Engineer: The target is a DUF3489 domain-containing protein from Alphaproteobacteria: MAKAAKTTNPETLAKEDAPTPKGPRVTKQQIMIDMLSRPEGATIEELAEATQWLGHTVRGAMSGALKKKLGLTITSEKEDPRGRVYRLT

The starting nanobody, numbered sequentially along its chain, is: QVQLVESGGGVVQPGRSLRLSCAASGSTSGILVMGWYRQAPGKQRELVASIYWGVGIANYADSVKGRFTISRDNSKNTMYLQMNSLKPEDTAVYYCYARDSDGDNPDYEEFYDYWGQGTQVTVSS

Predicted structure:
């Protein structure tokens, strides 16, 4: 299933009736990718806070969307006191 | 519903600084990202900078990197854009933008986009 589900409130989308700027719409998947790509990586708790997903949803998105669909490799390492930190390689 | 109110625009000389503010109100708990777009006369609205609301990660258009800084104050639900070393090319109406999200399903991401009314920035000699 595609990550770009789009249900928008038409009454609040005034920008859609003018020339629309060309730029990526930020998705929760892209937020995860950006966080995991940085040298500091991310914990499940940090990813959950950033996406407003539950922890198990974050884990599912990593295994499904990032690993399976995009073919990305994710590693993790315990880094006290922060906890288990995930990174794209 | 989210309401966005910009402030801080004005007329300044090249090389000077301005700081824009955007206060978010209403149902703000779902805000995922906030950002600044700008629209110069005769041009399309373009992204200037954005910040992931929960974690504070910032992104910038190439034309403003090193000169502009986006920041947030979560206690006030307010985003800022510090604009240094302003150039005539930065003249535009600057719009506050927010993306709200709901749902806990990675297969279906649903979003609502909100825009402020805009604040004019004019950089002229």
């Amino acid at each position: 299933m595609a990550k770009a589900a789009k249900t928008t409130n038409p009454e609040t989308l005034a920008k859609e009736d003018a020339p629309t700027p060309k730029g990526p719409r930020v998705t929760k998947q892209q937020i995860m990718i950006d966080m995991l790509s940085r040298p500091e990586g991310a914990t499940i708790e940090e990813l959950a806070e950033a996406t407003q997903w539950l922890g198990h949803t974050v884990r599912g998105a990593m295994s499904g969307a990032l690993k399976k669909k995009l073919g990305l490799t994710i590693t993790s390492e315990k880094e006290d006191p922060r906890g288990r930190v995930y990174r794209l390689t | 519903q989210v309401q966005l109110v910009e402030s801080g625009g004005g007329v300044v000389q090249p090389g000077r600084s301005l700081r824009l503010s955007c206060a978010a109100s209403g149902s703000t708990s779902g805000i995922l990202v906030m950002g600044w777009y700008r629209q110069a006369p005769g041009k399309q609205r373009e992204l200037v900078a954005s910040i992931y609301w929960g974690v504070g990660i910032a992104n910038y258009a190439d034309s403003v990197k090193g000169r502009f800084t986006i920041s947030r104050d979560n206690s006030k639900n307010t985003m800022y854009l510090q604009m240094n070393s302003l150039k005539p090319e930065d003249t535009a109406v600057y719009y506050c933008y927010a993306r709200d999200s709901d749902g806990d399903n990675p297969d279906y991401e649903e979003f609502y986009d909100y825009w402020g009314q805009g604040t004019q920035v004019t950089v002229s000699s």

Analyst: All structures and binding outcomes here are computed predictions, not experimental measurements.

Engineer: The binder's R99, in CDR3, hydrogen-bonds to the target's V26 backbone and lies against its like-charged R25. What does R99Y do?

Analyst: The mutant is less likely to bind, by the model, so the starting design remains the incumbent. No reliable pose emerges. Removing the charge repulsion may not make up for fitting a rigid ring here.

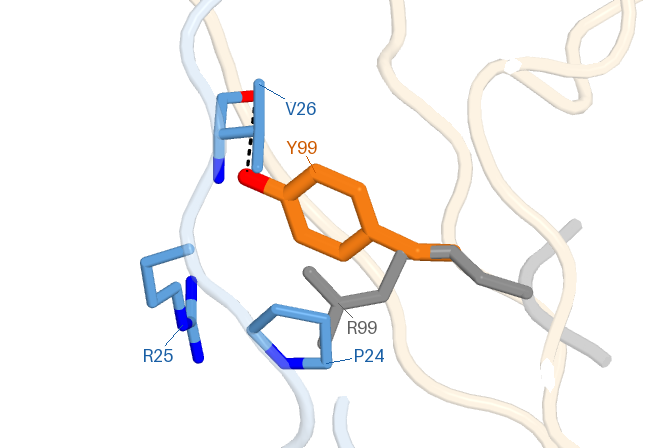
R99Y beside target P24, R25 and V26, with the old side chain gray, the new one orange and target residues blue. The close-ups each come from a single predicted structure, whose polar contacts are dashed; the text follows the consensus of the predictions, so the two can differ.

Engineer: What about S101N+D104G? In CDR3, S101 hydrogen-bonds to target K28, while D104 touches target W53 and hydrogen-bonds to T57 and the L54 backbone.

Analyst: Predicted binding becomes less likely, and the incumbent stays. The mutant cannot be placed with confidence. Glycine cannot make aspartate's side-chain bonds, but either swap could be responsible.

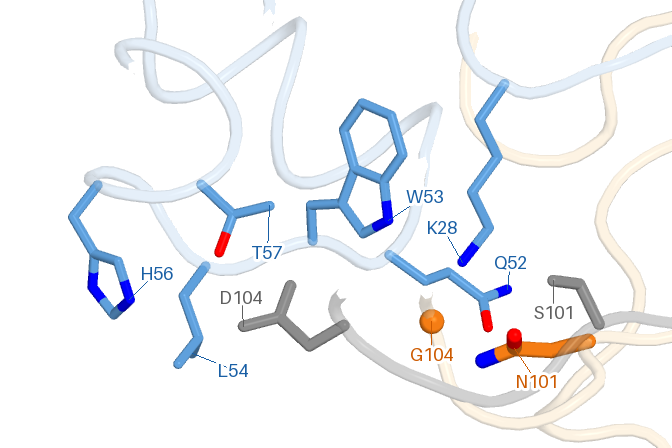
S101N+D104G near target K28, W53, L54 and T57.

Engineer: Also in CDR3, N105 grazes target W53, and Y112 has no consistent partner. How does N105S+Y112P fare?

Analyst: The model rates it less likely to bind than the incumbent and finds no dependable pose. The old contacts explain little, though proline might distort the loop.

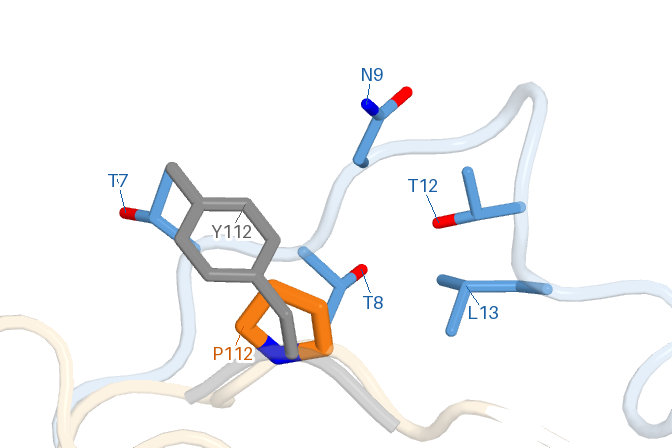
Y112P with target T7, T8 and N9.

Engineer: The binder's E109 rests against target T27, K28 and W53, hydrogen-bonding to the K28 and Q29 backbone. And E109L?

Analyst: It is less likely to bind, by the model, and is dropped. Its placement is uncertain, but leucine's side chain cannot hydrogen-bond, which plausibly matters beside exposed backbone.

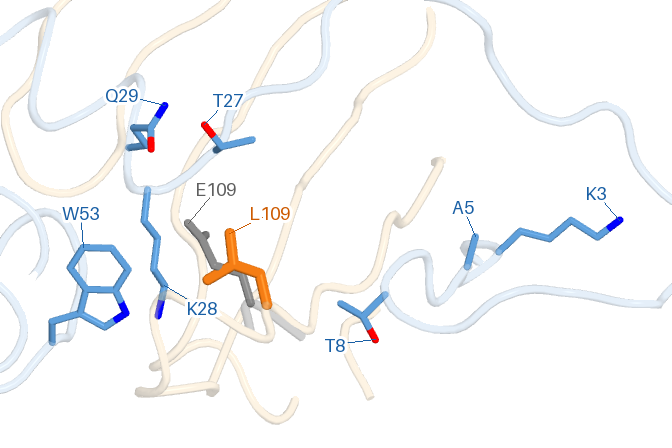
E109L among target T27, K28, Q29 and W53.

Engineer: D113E lengthens a CDR3 acid that sits near the target's like-charged E16. What happens?

Analyst: Binding is less likely in the prediction, so D113 stays. There is no trustworthy pose, and with the charge unchanged, the cause is unclear.

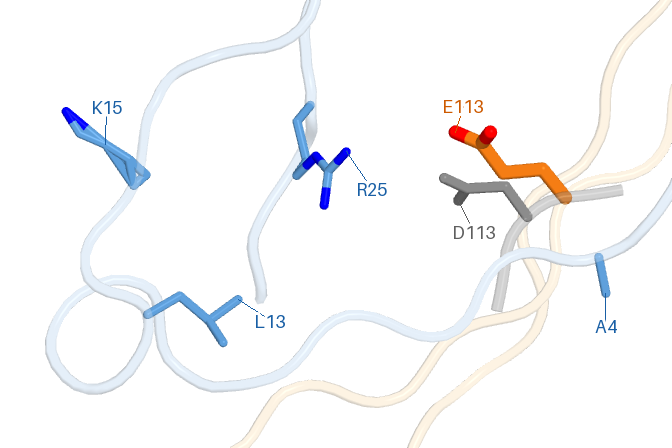
D113E with target L13, K15 and R25.

Engineer: In CDR1, L32 nestles against target K28, I31 and T51. What comes of L32F?

Analyst: This mutant is more likely to bind, by the model, and becomes the incumbent. F32 touches target K28 and I31, and its broad ring may cover their nonpolar surfaces better. The gain comes despite binder G103 and D104 losing their hydrogen bonds to target K28, L54 and T57.

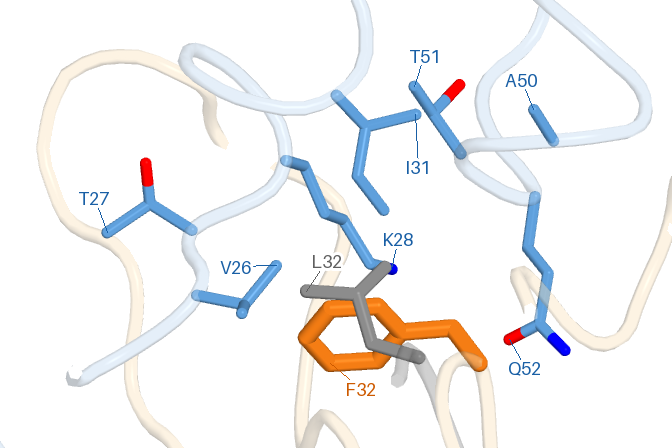
L32F beside target K28, I31 and T51.

Engineer: Binder E109 now contacts target K28 and W53, hydrogen-bonds to the K28 backbone, and pairs backbone to backbone with target N9. How does E109Y compare?

Analyst: The model makes it less likely to bind, so the L32F incumbent holds. Y109 retains the K28 and W53 interactions but loses the N9 bond. That loss, or giving up a negative charge beside lysine, may be the cost.

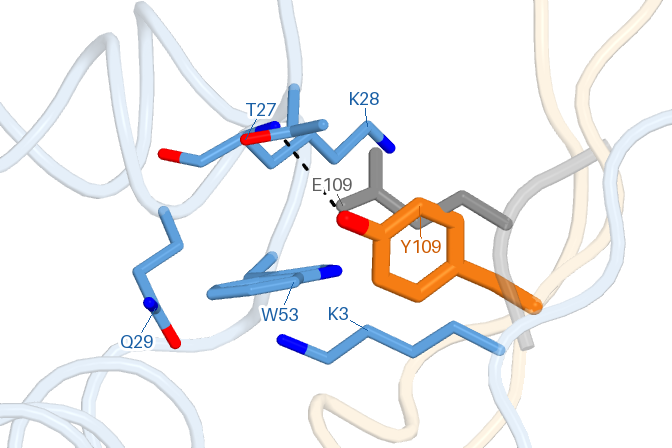
E109Y near target K28, Q29 and W53.

Engineer: R99E+E109F changes that same glutamate along with the arginine bonded to the target's V26 backbone. What is the result?

Analyst: It is far less likely to bind, by the model, and neither swap is kept. No convincing pose forms. Both side chains lose their original bonding chemistry, and their effects cannot be separated.

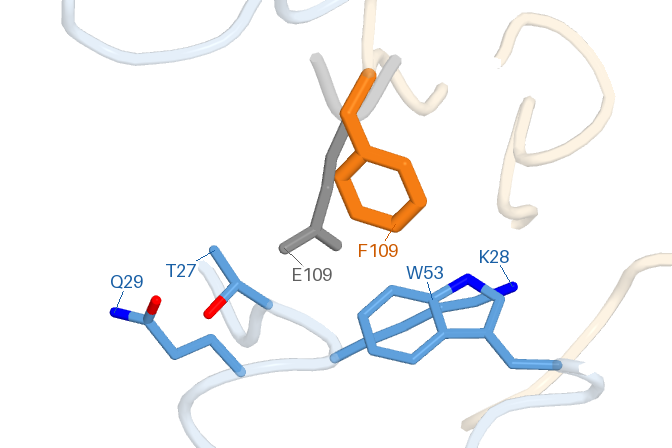
E109F with target T27, K28 and W53.

Engineer: And R99L alone, at that same contact with target V26?

Analyst: Binding is predicted to be far less likely, leaving the incumbent in place. The new contacts are unresolved. Leucine cannot make arginine's hydrogen bond, and its short, branched shape may offer little in return.

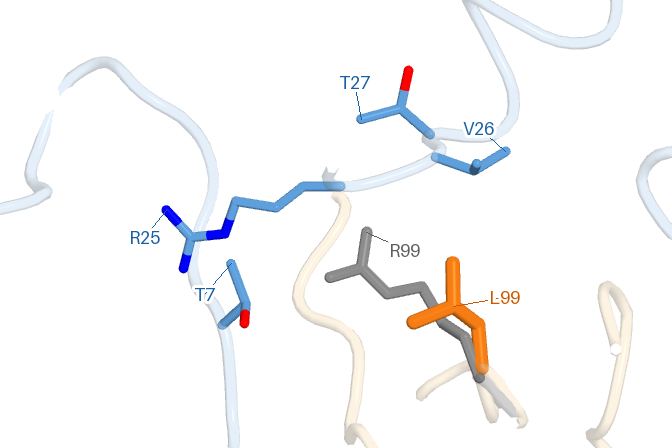
R99L beside target R25, V26 and T27.

Engineer: The incumbent's D113 makes a backbone-to-backbone hydrogen bond with target A5. What does D113W give?

Analyst: A mutant far less likely to bind, by the model, which is set aside. It has no settled pose. A backbone bond needs no particular side chain, so added bulk or lost charge may be the trouble.

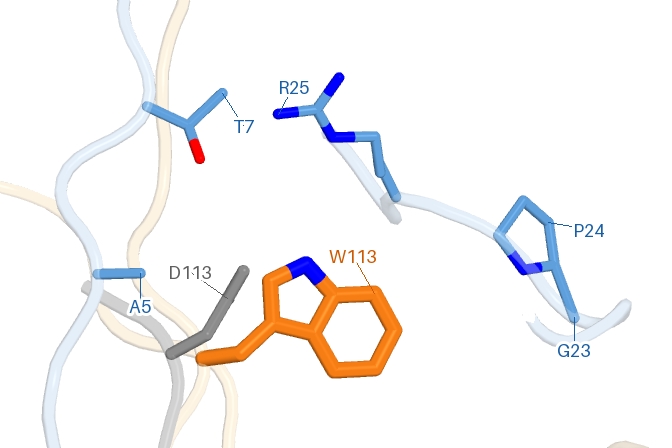
D113W with target A5, P24 and R25.

Engineer: Y52E+D113Q alters that aspartate plus CDR2's Y52, which leans on target I31 and D34 and hydrogen-bonds to D34. Where does it land?

Analyst: The model judges it far less likely to bind, and the incumbent is unchanged. Its geometry is uncertain. Replacing a ring with an acid beside target D34 could cost packing and add repulsion, though D113Q may contribute too.

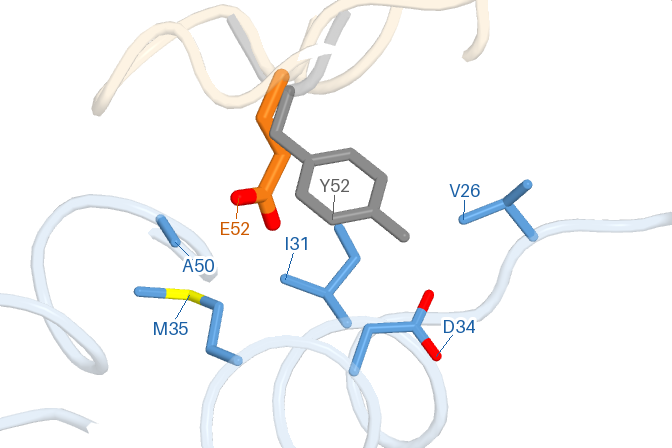
Y52E near target I31, D34 and M35.

Engineer: What about R99M+F111Y? Binder R99 bonds to the target's V26 backbone, while F111 touches target T7 and T27 and pairs with the T7 backbone.

Analyst: The pair is more likely to bind, by the model, and joins L32F in the incumbent. M99 lies against target P24 and V26. Y111 meets target P24, T27 and K28 and hydrogen-bonds to the K28 backbone.

The binder also repositions: its Y52 reaches target M35, V55 reaches target E46, and N59 hydrogen-bonds to target R38. Contacts with target P21 and A61 disappear, as does binder D107's salt bridge to target K69. Flexible, unbranched methionine may fit where leucine and tyrosine do not, and Y111's hydroxyl may add an anchor, but neither swap can be credited alone.

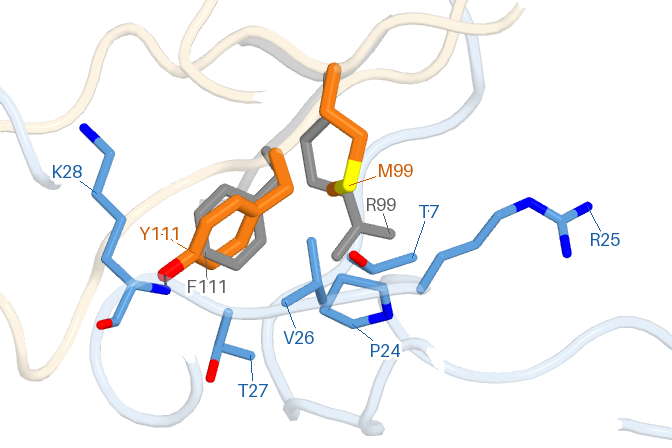
R99M+F111Y among target P24, V26, T27 and K28.

Engineer: CDR2's G54 only brushes target E49, and CDR3's E110 makes no lasting contact. How does G54F+E110D do?

Analyst: It comes out less likely to bind in the model and is discarded. F54 meets target E49 and Q52, D110 stays unengaged, and binder E109 gains packing against target W53. However, binder S29 and I31 lose their backbone hydrogen bonds to target Q52, and V55 leaves target E46. The new ring may disturb CDR1's hold, although it is not tested alone.

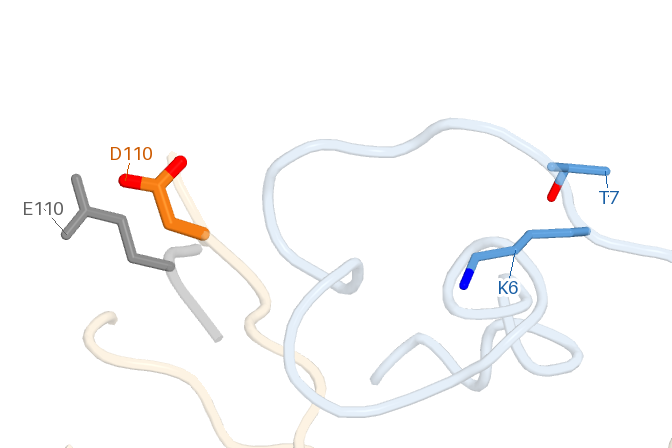
E110D with target K6 and T7.

Engineer: At the end of CDR3, Y112 skims target K6 and Y114 has no stable partner. What follows from Y112F+Y114W?

Analyst: By the model, binding is far less likely, so both tyrosines stay. No pose is reliable, and such sparse earlier contacts do not explain the drop.

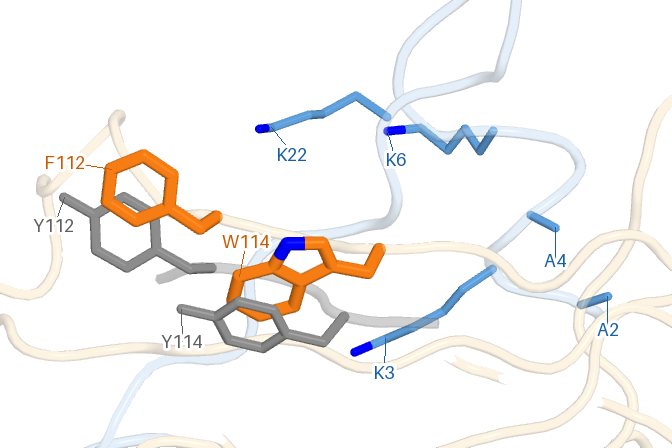
Y112F+Y114W with target K3, K6 and K22.

Engineer: Binder F32 sits against target K28 and I31. What does F32I change?

Analyst: The mutant is far less likely to bind, by the model, and F32 is retained. I32 touches target K28 and Q52 but not I31, and the binder shifts. It gains contacts with target L54 and P21, while its I31, Y52 and V55 lose their links to target Q52, M35 and E46, respectively. Since leucine also trails phenylalanine, the ring probably helps seat this region.

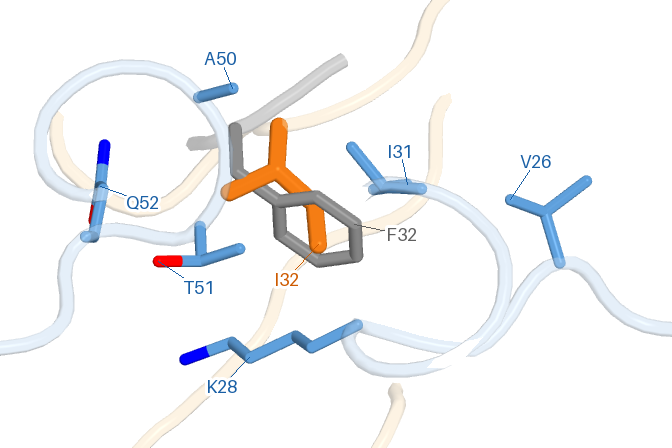
F32I beside target K28, I31 and Q52.

Engineer: CDR2's V55 is tucked among target M35, E46, E49 and A50. And V55E?

Analyst: The prediction is that it is far less likely to bind, so V55 remains. No credible pose appears. An acid would probably be repelled by the target's glutamates and poorly accommodated against nonpolar M35 and A50.

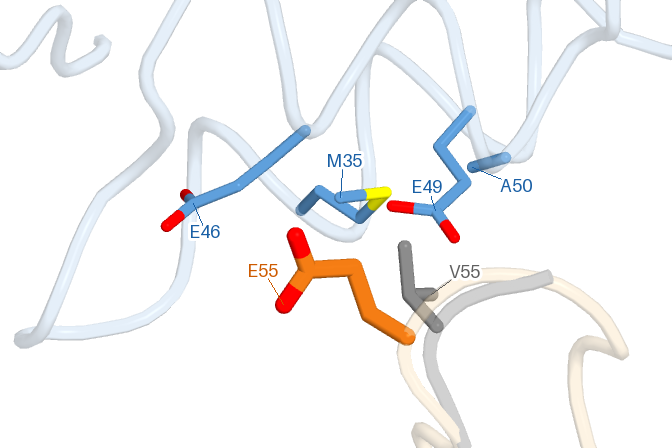
V55E among target M35, E46, E49 and A50.

Engineer: Which design is best overall?

Analyst: The incumbent carrying L32F+R99M+F111Y, which has a confidently predicted interface and is far more likely to bind than the start, by the model: QVQLVESGGGVVQPGRSLRLSCAASGSTSGIFVMGWYRQAPGKQRELVASIYWGVGIANYADSVKGRFTISRDNSKNTMYLQMNSLKPEDTAVYYCYAMDSDGDNPDYEEYYDYWGQGTQVTVSS

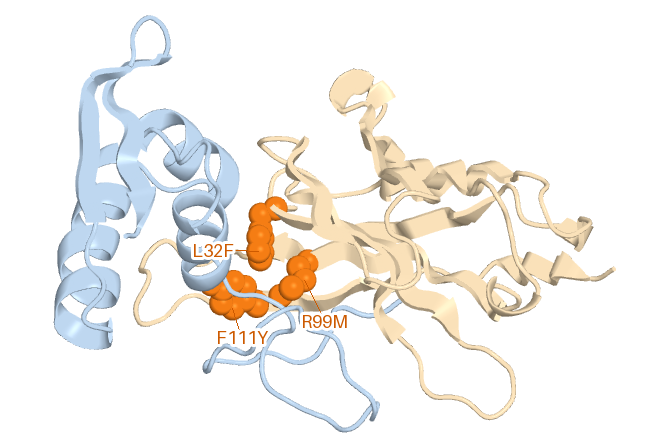
The whole final complex, with the target pale blue, the binder pale orange and the L32F+R99M+F111Y side chains as orange spheres.

Engineer: What does this target want from a binder?

Analyst: The predictions favor an aromatic ring at binder position 32 against target K28 and I31, with CDR1's backbone bonded to target Q52. They favor flexible M99 together with hydroxyl-bearing Y111 along the target's P24 to K28 stretch. In CDR2, they favor tyrosine at 52 bonding to target D34, compact nonpolar residues at 55 and 57 around target M35, and polar N59 at target R38. Binder E109 and D113 are worth keeping, since they end up in modelled salt bridges with target K28 and R25.

The predictions disfavor acids facing the target's D34, E46 and E49, isoleucine at binder position 32, leucine or tyrosine at 99 or 109, and larger side chains at 113. They also suggest caution around binder Y112 and Y114, where swaps can be costly despite little direct contact.